Review of nanobody variants against a family I36 peptidase inhibitor

The target was a protein of peptidase inhibitor family I36 from Micrococcaceae, and the sequence used may be one domain of it. The site spanned several strands and their adjoining loops, where aromatic and aliphatic side chains lay among glycines and alanines that left the backbone accessible.

Target sequence: MRVFKAGLMTVAAAFAGIAGVATPAQAATGWDRCEVGYFCAFTGPNGTGVIAQYKVGDPDLSDGIGPTGMDDNIESIWNRTGSMWAVHRQIGGQQGWAMGAGAKLGYLGDFANRISVITRY

Starting nanobody (VHH) sequence: QVQLVESGGGLVQPGGSLRLSCAASGFTFSDLQMNWVRQPPGKGLEWVSGISWEGGITVYADSVEGRFTIIRDNDKKMVYLQMTSLKTEDTAVYYCAKDRGTQGADPESPLDHEGQGTQVTVSS

Structure prediction before any mutation:
Amino acid sequence: MRVFKAGLMTVAAAFAGIAGVATPAQAATGWDRCEVGYFCAFTGPNGTGVIAQYKVGDPDLSDGIGPTGMDDNIESIWNRTGSMWAVHRQIGGQQGWAMGAGAKLGYLGDFANRISVITRY
Amino acid sequence: QVQLVESGGGLVQPGGSLRLSCAASGFTFSDLQMNWVRQPPGKGLEWVSGISWEGGITVYADSVEGRFTIIRDNDKKMVYLQMTSLKTEDTAVYYCAKDRGTQGADPESPLDHEGQGTQVTVSS
Repeated sequence: MRVFKAGLMTVAAAFAGIAGVATPAQAATGWDRCEVGYFCAFTGPNGTGVIAQYKVGDPDLSDGIGPTGMDDNIESIWNRTGSMWAVHRQIGGQQGWAMGAGAKLGYLGDFANRISVITRY
Repeated sequence: QVQLVESGGGLVQPGGSLRLSCAASGFTFSDLQMNWVRQPPGKGLEWVSGISWEGGITVYADSVEGRFTIIRDNDKKMVYLQMTSLKTEDTAVYYCAKDRGTQGADPESPLDHEGQGTQVTVSS
């Protein structure tokens, strides 16, 4: 086993830079944090900010059940499931967005920061 | 009361274009997201595109993005789907649909389609 004399860690180092490497500035886009099979909500536009991943809906984002910090704080969304989903402004409300399989919205316009219900169908 | 009437379908060759129309009545059209869904032969309904109630934001299924454009005209209560670069896999009956909301709604679908649809056939 060779360790470091190589100090260069080279590789390690280089790639630490390299190796810490998991380094690609993926944070720049943010979208890749949404894994296949999830519906993802993001607190910034274009997949930026804090991510939450959903396999099932959350009928009240403010109630502390499920991922937290998303009530009235979502600015982009991506449905990476094969199912239809919808997001709505409020429990019992009619204004919402149907999010078909694959739907990806980098901007939510007037709906930004106003989503309180996520439903999977 | 609620009516959604689709039209504009037809037979086209691959690479062709069509524009579908949907005339809406019987509800407050400008308050609702509108959508297109389609049913390919022998398959279930597949969501195609949606447009916000004021028309500022559009969203598309991966399979049609870049080729289809959804448009609405709230004064005329119309929704359109401009389709270009059509492929054989776009063959389907196309329906427009409105967002049903969450109150008392059918728990199995966020969308309500009422019309007969319009047939699009893409074939050589």

Residues are numbered sequentially along each chain, not by an antibody scheme. Every structure and every judgment about binding here came from computation rather than measurement.

In the starting model, the binder's Gln33, Ser52, Trp53 and Ile57 gathered around target Trp97. Beside them, binder Trp47 and Val59 together covered target Met84, Gly100, Ala103 and Leu105. The binder's third hypervariable loop, CDR3, ran from target Gly92 and Gly93 to a patch formed by Met84, Ala86, Ala98 and Tyr121. Each trial was made on the best design so far, called the parent, and compared with it.

Trial 1. Pro110Gly, in the binder's CDR3, was predicted to bind far worse than the parent. The proline ring had rested against target Met84, Ala86, Ala98 and Tyr121, whereas the glycine variant could not be placed reliably on the target. Glycine removes nonpolar surface and frees a backbone that proline restrains, and either effect could have mattered. The starting design remained the parent.

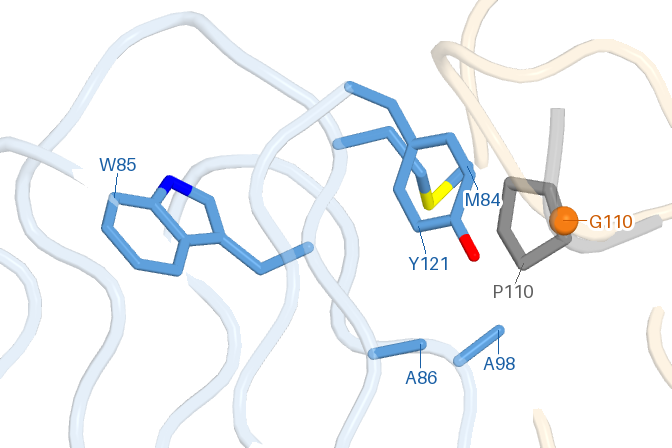
Pro110Gly is laid onto the parent's pose near target Met84, Ala86, Ala98 and Tyr121, with the old side chain in gray, the new residue in orange and the target's residues in blue. Throughout, dashed lines are the polar contacts of just the one model drawn; the description keeps to bonds found in a majority of the models.

Trial 2. Gly101Ile, also in CDR3, ranked higher and became the parent. Glycine had grazed target His88, Gly93 and Gln94, and isoleucine made similarly light contact with Gly93, Gln94 and Gln95. The larger differences lay elsewhere. Binder Asp99 gained contact with target Ala98 and a hydrogen bond to its backbone, while binder Gln33 lost its own bond there. Binder Thr102 lost its contact with target His88 and its bond to the Gly92 backbone. Replacing a flexible glycine with a branched residue may have helped by reseating the loop.

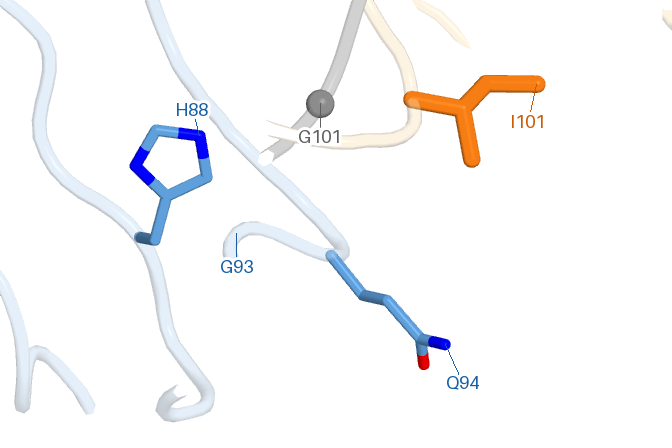
Gly101Ile is shown with target His88, Gly93 and Gln94.

Trial 3. With Pro110Val, predicted affinity decreased sharply, and the edit was dropped. In this parent the proline lay against target Met84, Ala98 and Tyr121, but valine gave no dependable model of the complex. Valine is nonpolar and close to proline in size, which suggested that the ring's shape or its hold on the backbone mattered beyond hydrophobicity.

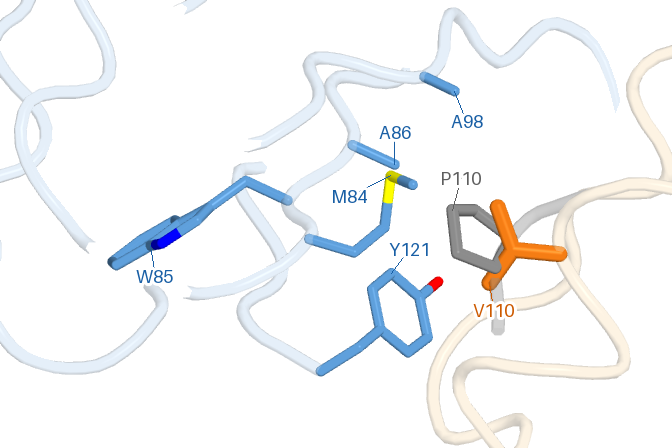
Pro110Val is shown with target Met84, Trp85, Ala86, Ala98 and Tyr121.

Trial 4. Ser109Leu, one position earlier in CDR3, ranked far lower and was not kept. Serine had only brushed target Tyr121, and the leucine variant's position on the target was uncertain. So slight a contact did not explain the loss. One possibility is that a small polar residue supported the loop shape that presented binder Pro110.

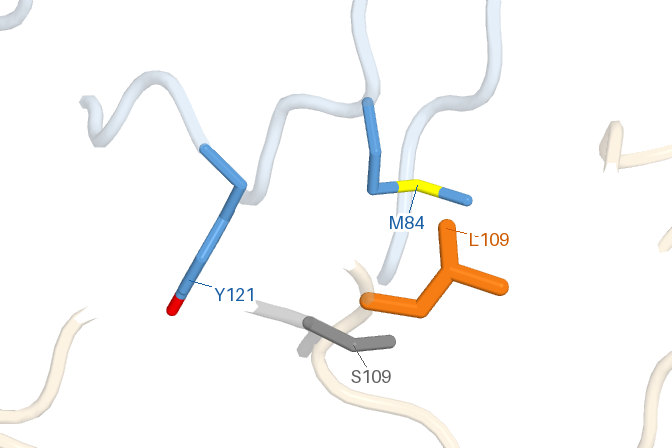
Ser109Leu appears beside target Met84 and Tyr121.

Trial 5. Thr58Ile, at the end of the binder's CDR2, was expected to hurt badly, so the parent stood. Threonine had made only marginal contact with target Leu105, and no convincing complex emerged with isoleucine. Both residues branch at the beta carbon, but isoleucine is larger and lacks the hydroxyl. The edit may have disturbed the strand carrying binder Ile57 and Val59, although the contacts did not establish this.

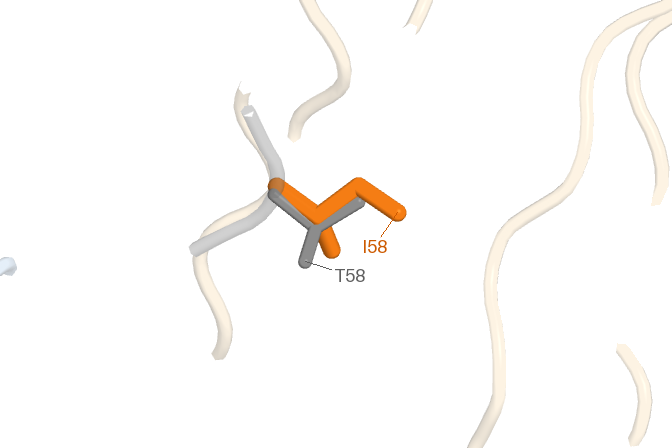
Thr58Ile is shown with no target residue close enough to be drawn.

Trial 6. Predicted affinity was far lower with Pro110Leu, which was set aside. Proline's fit against target Met84, Ala98 and Tyr121 gave way to a complex too uncertain to interpret. Leucine offers ample nonpolar surface, so the result again pointed to a need for proline's compact, rigid geometry.

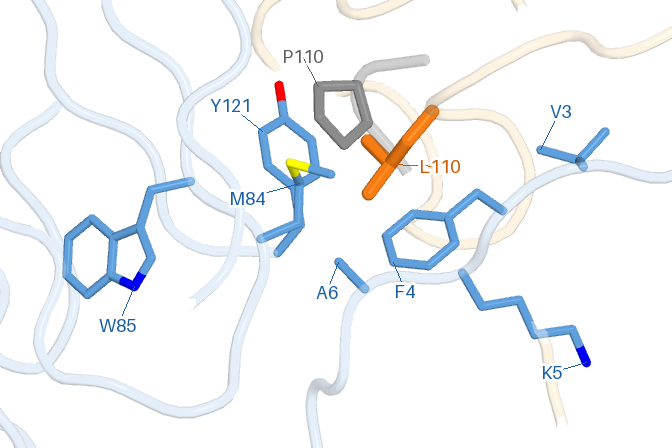
Pro110Leu is shown with target residues including Phe4, Met84, Trp85 and Tyr121.

Trial 7. Val59Gly, in the binder strand following CDR2, was predicted to bind far worse and was discarded. Valine had covered target Ala103 and Leu105, and without it the binder had no well-defined placement. A small aliphatic side chain suits these nonpolar partners, and valine also favors strand structure. Glycine probably sacrificed both advantages.

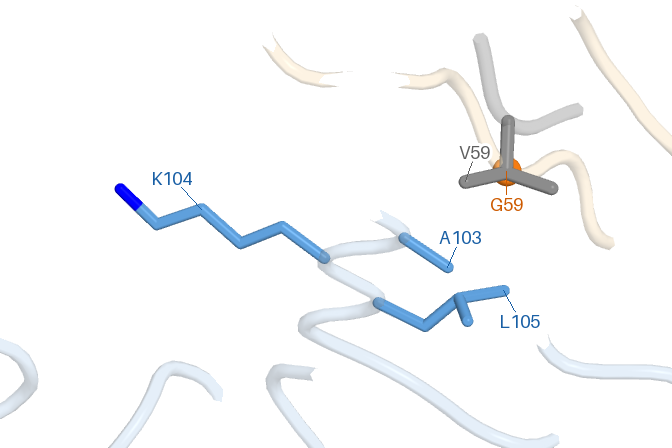
Val59Gly appears with target Ala103, Lys104 and Leu105.

Trial 8. Val59Leu ranked far below the parent, which stayed in place. Although leucine kept the nonpolar character that valine had presented to target Ala103 and Leu105, it yielded no trustworthy arrangement of the two proteins. Together with the glycine result, this suggested that the position depended on valine's particular size and beta branching.

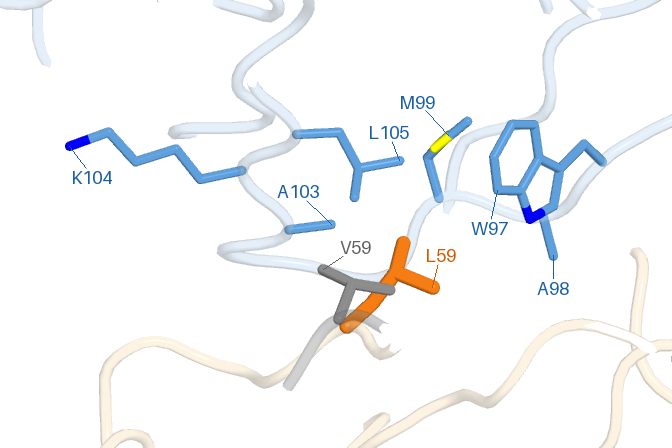
Val59Leu is shown with target residues including Trp97, Ala103 and Leu105.

Trial 9. Gln103Leu and Pro107Phe, made together in CDR3, increased predicted affinity, and both were carried forward. In the parent, binder Gln103 had contacted target His88 and Val117 and shared a backbone-to-backbone hydrogen bond with Gly93. Leucine retained only the His88 contact. At binder position 107, proline and phenylalanine alike just skimmed target Tyr121. The contacts therefore did not explain the gain, and neither edit could be credited separately.

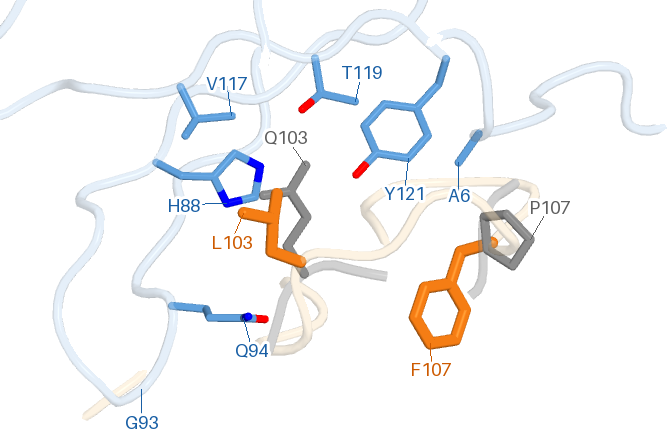
Gln103Leu and Pro107Phe are shown with target residues including His88, Gly93, Val117 and Tyr121.

Trial 10. Ser52Phe, in CDR2, was predicted to bind worse and was not adopted. Serine had sat against target Trp97, and phenylalanine kept that contact while reaching Asp110 and Phe111. Binder Gln33 also gained a hydrogen bond to target Trp97. However, binder Trp53 lost contact with target Asp110, as did binder Ile57 with target Leu108. The ring may have made room for itself by displacing neighbors that already fitted well.

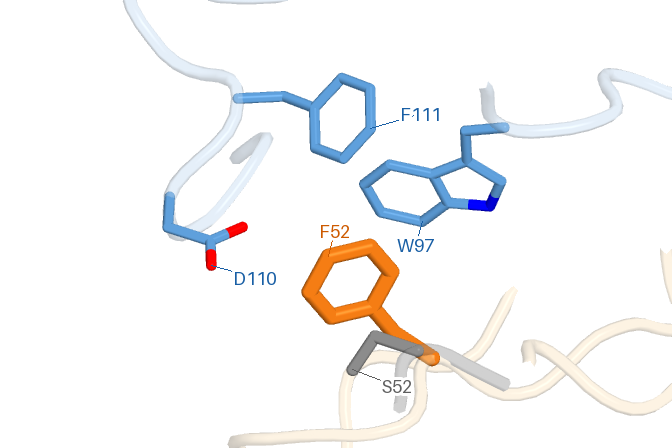
Ser52Phe appears with target Trp97, Asp110 and Phe111.

Trial 11. Thr58Trp lowered predicted affinity by a large margin, leaving the parent unchanged. Like threonine, tryptophan hardly reached target Leu105. Binder Ser52 lost its contact with target Trp97, while binder Gln33 gained a hydrogen bond to that residue and binder Glu54 was no longer near the like charge of target Asp110. Those last two changes looked favorable but did not rescue the variant. As with isoleucine, a larger, less polar residue may have unsettled the surrounding CDR2 surface.

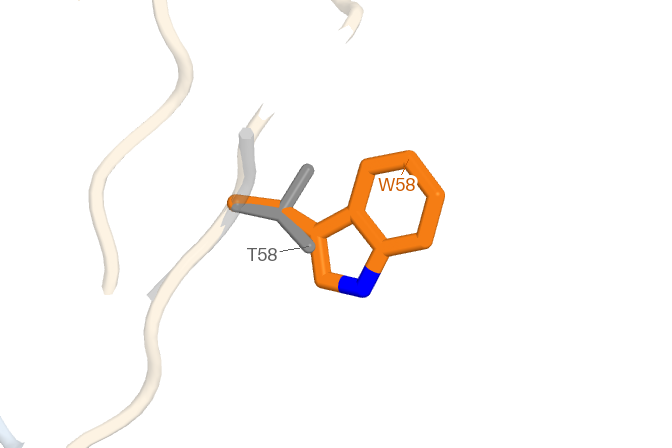
Thr58Trp is shown without target residues, as none is near enough to be drawn.

Trial 12. Leu111Asn, late in CDR3, was expected to hurt severely and was left behind. Leucine had lain against target Met84 and Ala98, while the asparagine variant could not be positioned with any certainty. An amide is a poor partner for methionine and alanine side chains, so the edit probably broke up the nonpolar surface shared with binder Pro110.

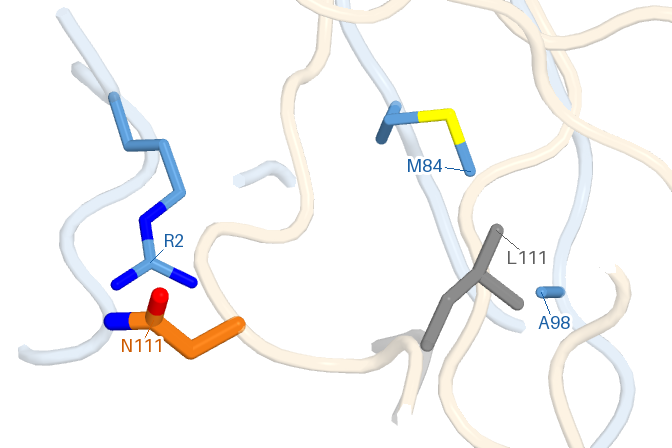
Leu111Asn is laid onto the parent's pose with target Arg2, Met84 and Ala98.

Trial 13. Pro110Leu, now made on the parent carrying Leu103 and Phe107, again ranked far lower and was dropped. Proline had still met target Met84, Ala98 and Tyr121, and leucine still produced no reliable complex. The nearby CDR3 edits had apparently not relaxed the preference for proline.

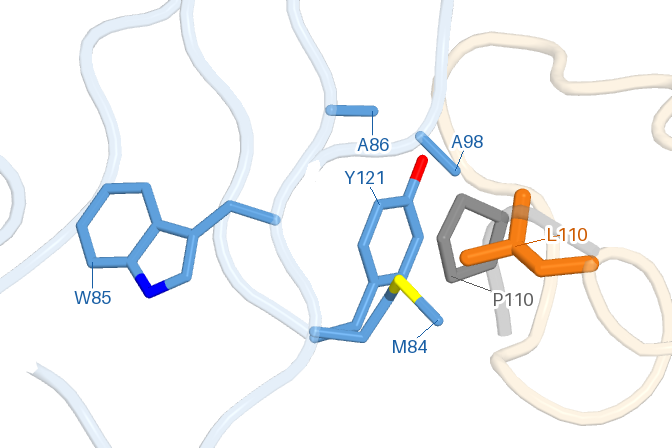
Pro110Leu is shown with target Met84, Trp85, Ala86, Ala98 and Tyr121.

Trial 14. The Pro110Arg variant was predicted to bind far worse, and proline was retained. The model gave no credible picture of what replaced the contacts with target Met84, Ala98 and Tyr121. A long, charged side chain is ill suited to that largely nonpolar patch. Since glycine, valine and leucine had also fared badly, however, loss of the ring was the likelier common cause.

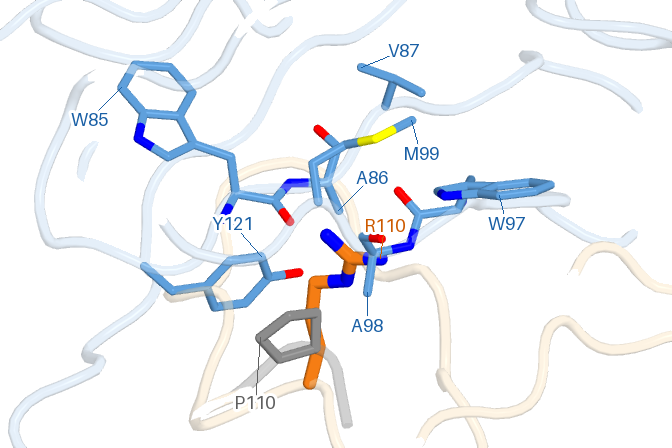
Pro110Arg is laid onto the parent's pose with target residues including Ala86, Trp97, Ala98 and Tyr121.

Trial 15. Asp99Phe, near the start of CDR3, raised predicted affinity greatly and was kept. Aspartate had contacted target Ala98 and hydrogen-bonded to its backbone. Phenylalanine gave up that bond and spread across target Ala86, Gln95, Gly96, Trp97 and Ala98. Binder Gln33 came against target Ala98 and recovered its bond to that backbone. Binder Trp53 exchanged contact with target Asp110 for Gln95, and binder Leu103 lost contact with target His88. The target's small residues here probably left room for a flat ring, which could cover them without the cost of burying a charge.

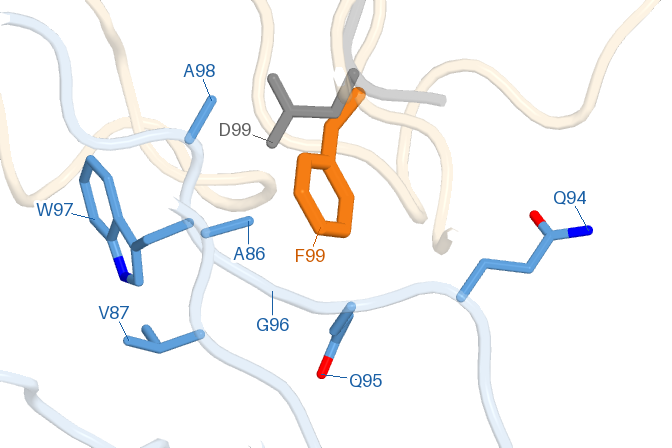
Asp99Phe is shown with target residues including Ala86, Gln95, Gly96, Trp97 and Ala98.

The best design overall was that of trial 15, which carried Asp99Phe, Gly101Ile, Gln103Leu and Pro107Phe. It ranked far higher than the start, and its interface was predicted with confidence.

Final sequence: QVQLVESGGGLVQPGGSLRLSCAASGFTFSDLQMNWVRQPPGKGLEWVSGISWEGGITVYADSVEGRFTIIRDNDKKMVYLQMTSLKTEDTAVYYCAKFRITLGADFESPLDHEGQGTQVTVSS

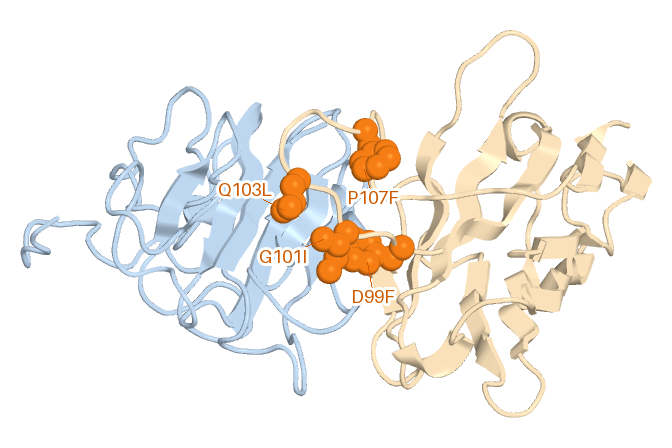
The whole final complex is shown with the target in pale blue, the binder in pale orange and the side chains that differ from the start as orange spheres.

The predictions favored a closely fitted, mostly nonpolar surface around target Trp97 and Ala98. In the binder's CDR3, that meant an aromatic ring at 99 over target Ala86 and Gln95 to Ala98, proline at 110 against target Met84, Ala86, Ala98 and Tyr121, and an aliphatic leucine beside it at 111. Isoleucine was preferred to glycine at 101 and ended up against target His88 and Gln94. Binder Leu103 and Phe107 were supported only as a pair, and neither was a main contact in the final model.

On the binder's CDR2 side, the predictions favored a small residue at 52 against target Trp97, threonine at 58, and valine at 59 against target Trp97, Ala103 and Leu105. Binder Trp47, Trp53 and Ile57 added nonpolar contact, while hydrogen bonds joined binder Gln33 to the target's Ala98 backbone and binder Thr102 to target Tyr121. These positions were never edited, so their preferences remained untested, as did the effect of binder Glu54 lying near the like charge of target Asp110.

The binder edits to avoid, on these predictions, were replacing Pro110, shrinking or lengthening Val59, making Leu111 polar, and putting larger hydrophobic residues at 52, 58 or 109. Thr58 and Ser109 scarcely met the target, yet every edit to them ranked far lower, so light contact did not mean that a position was free to change.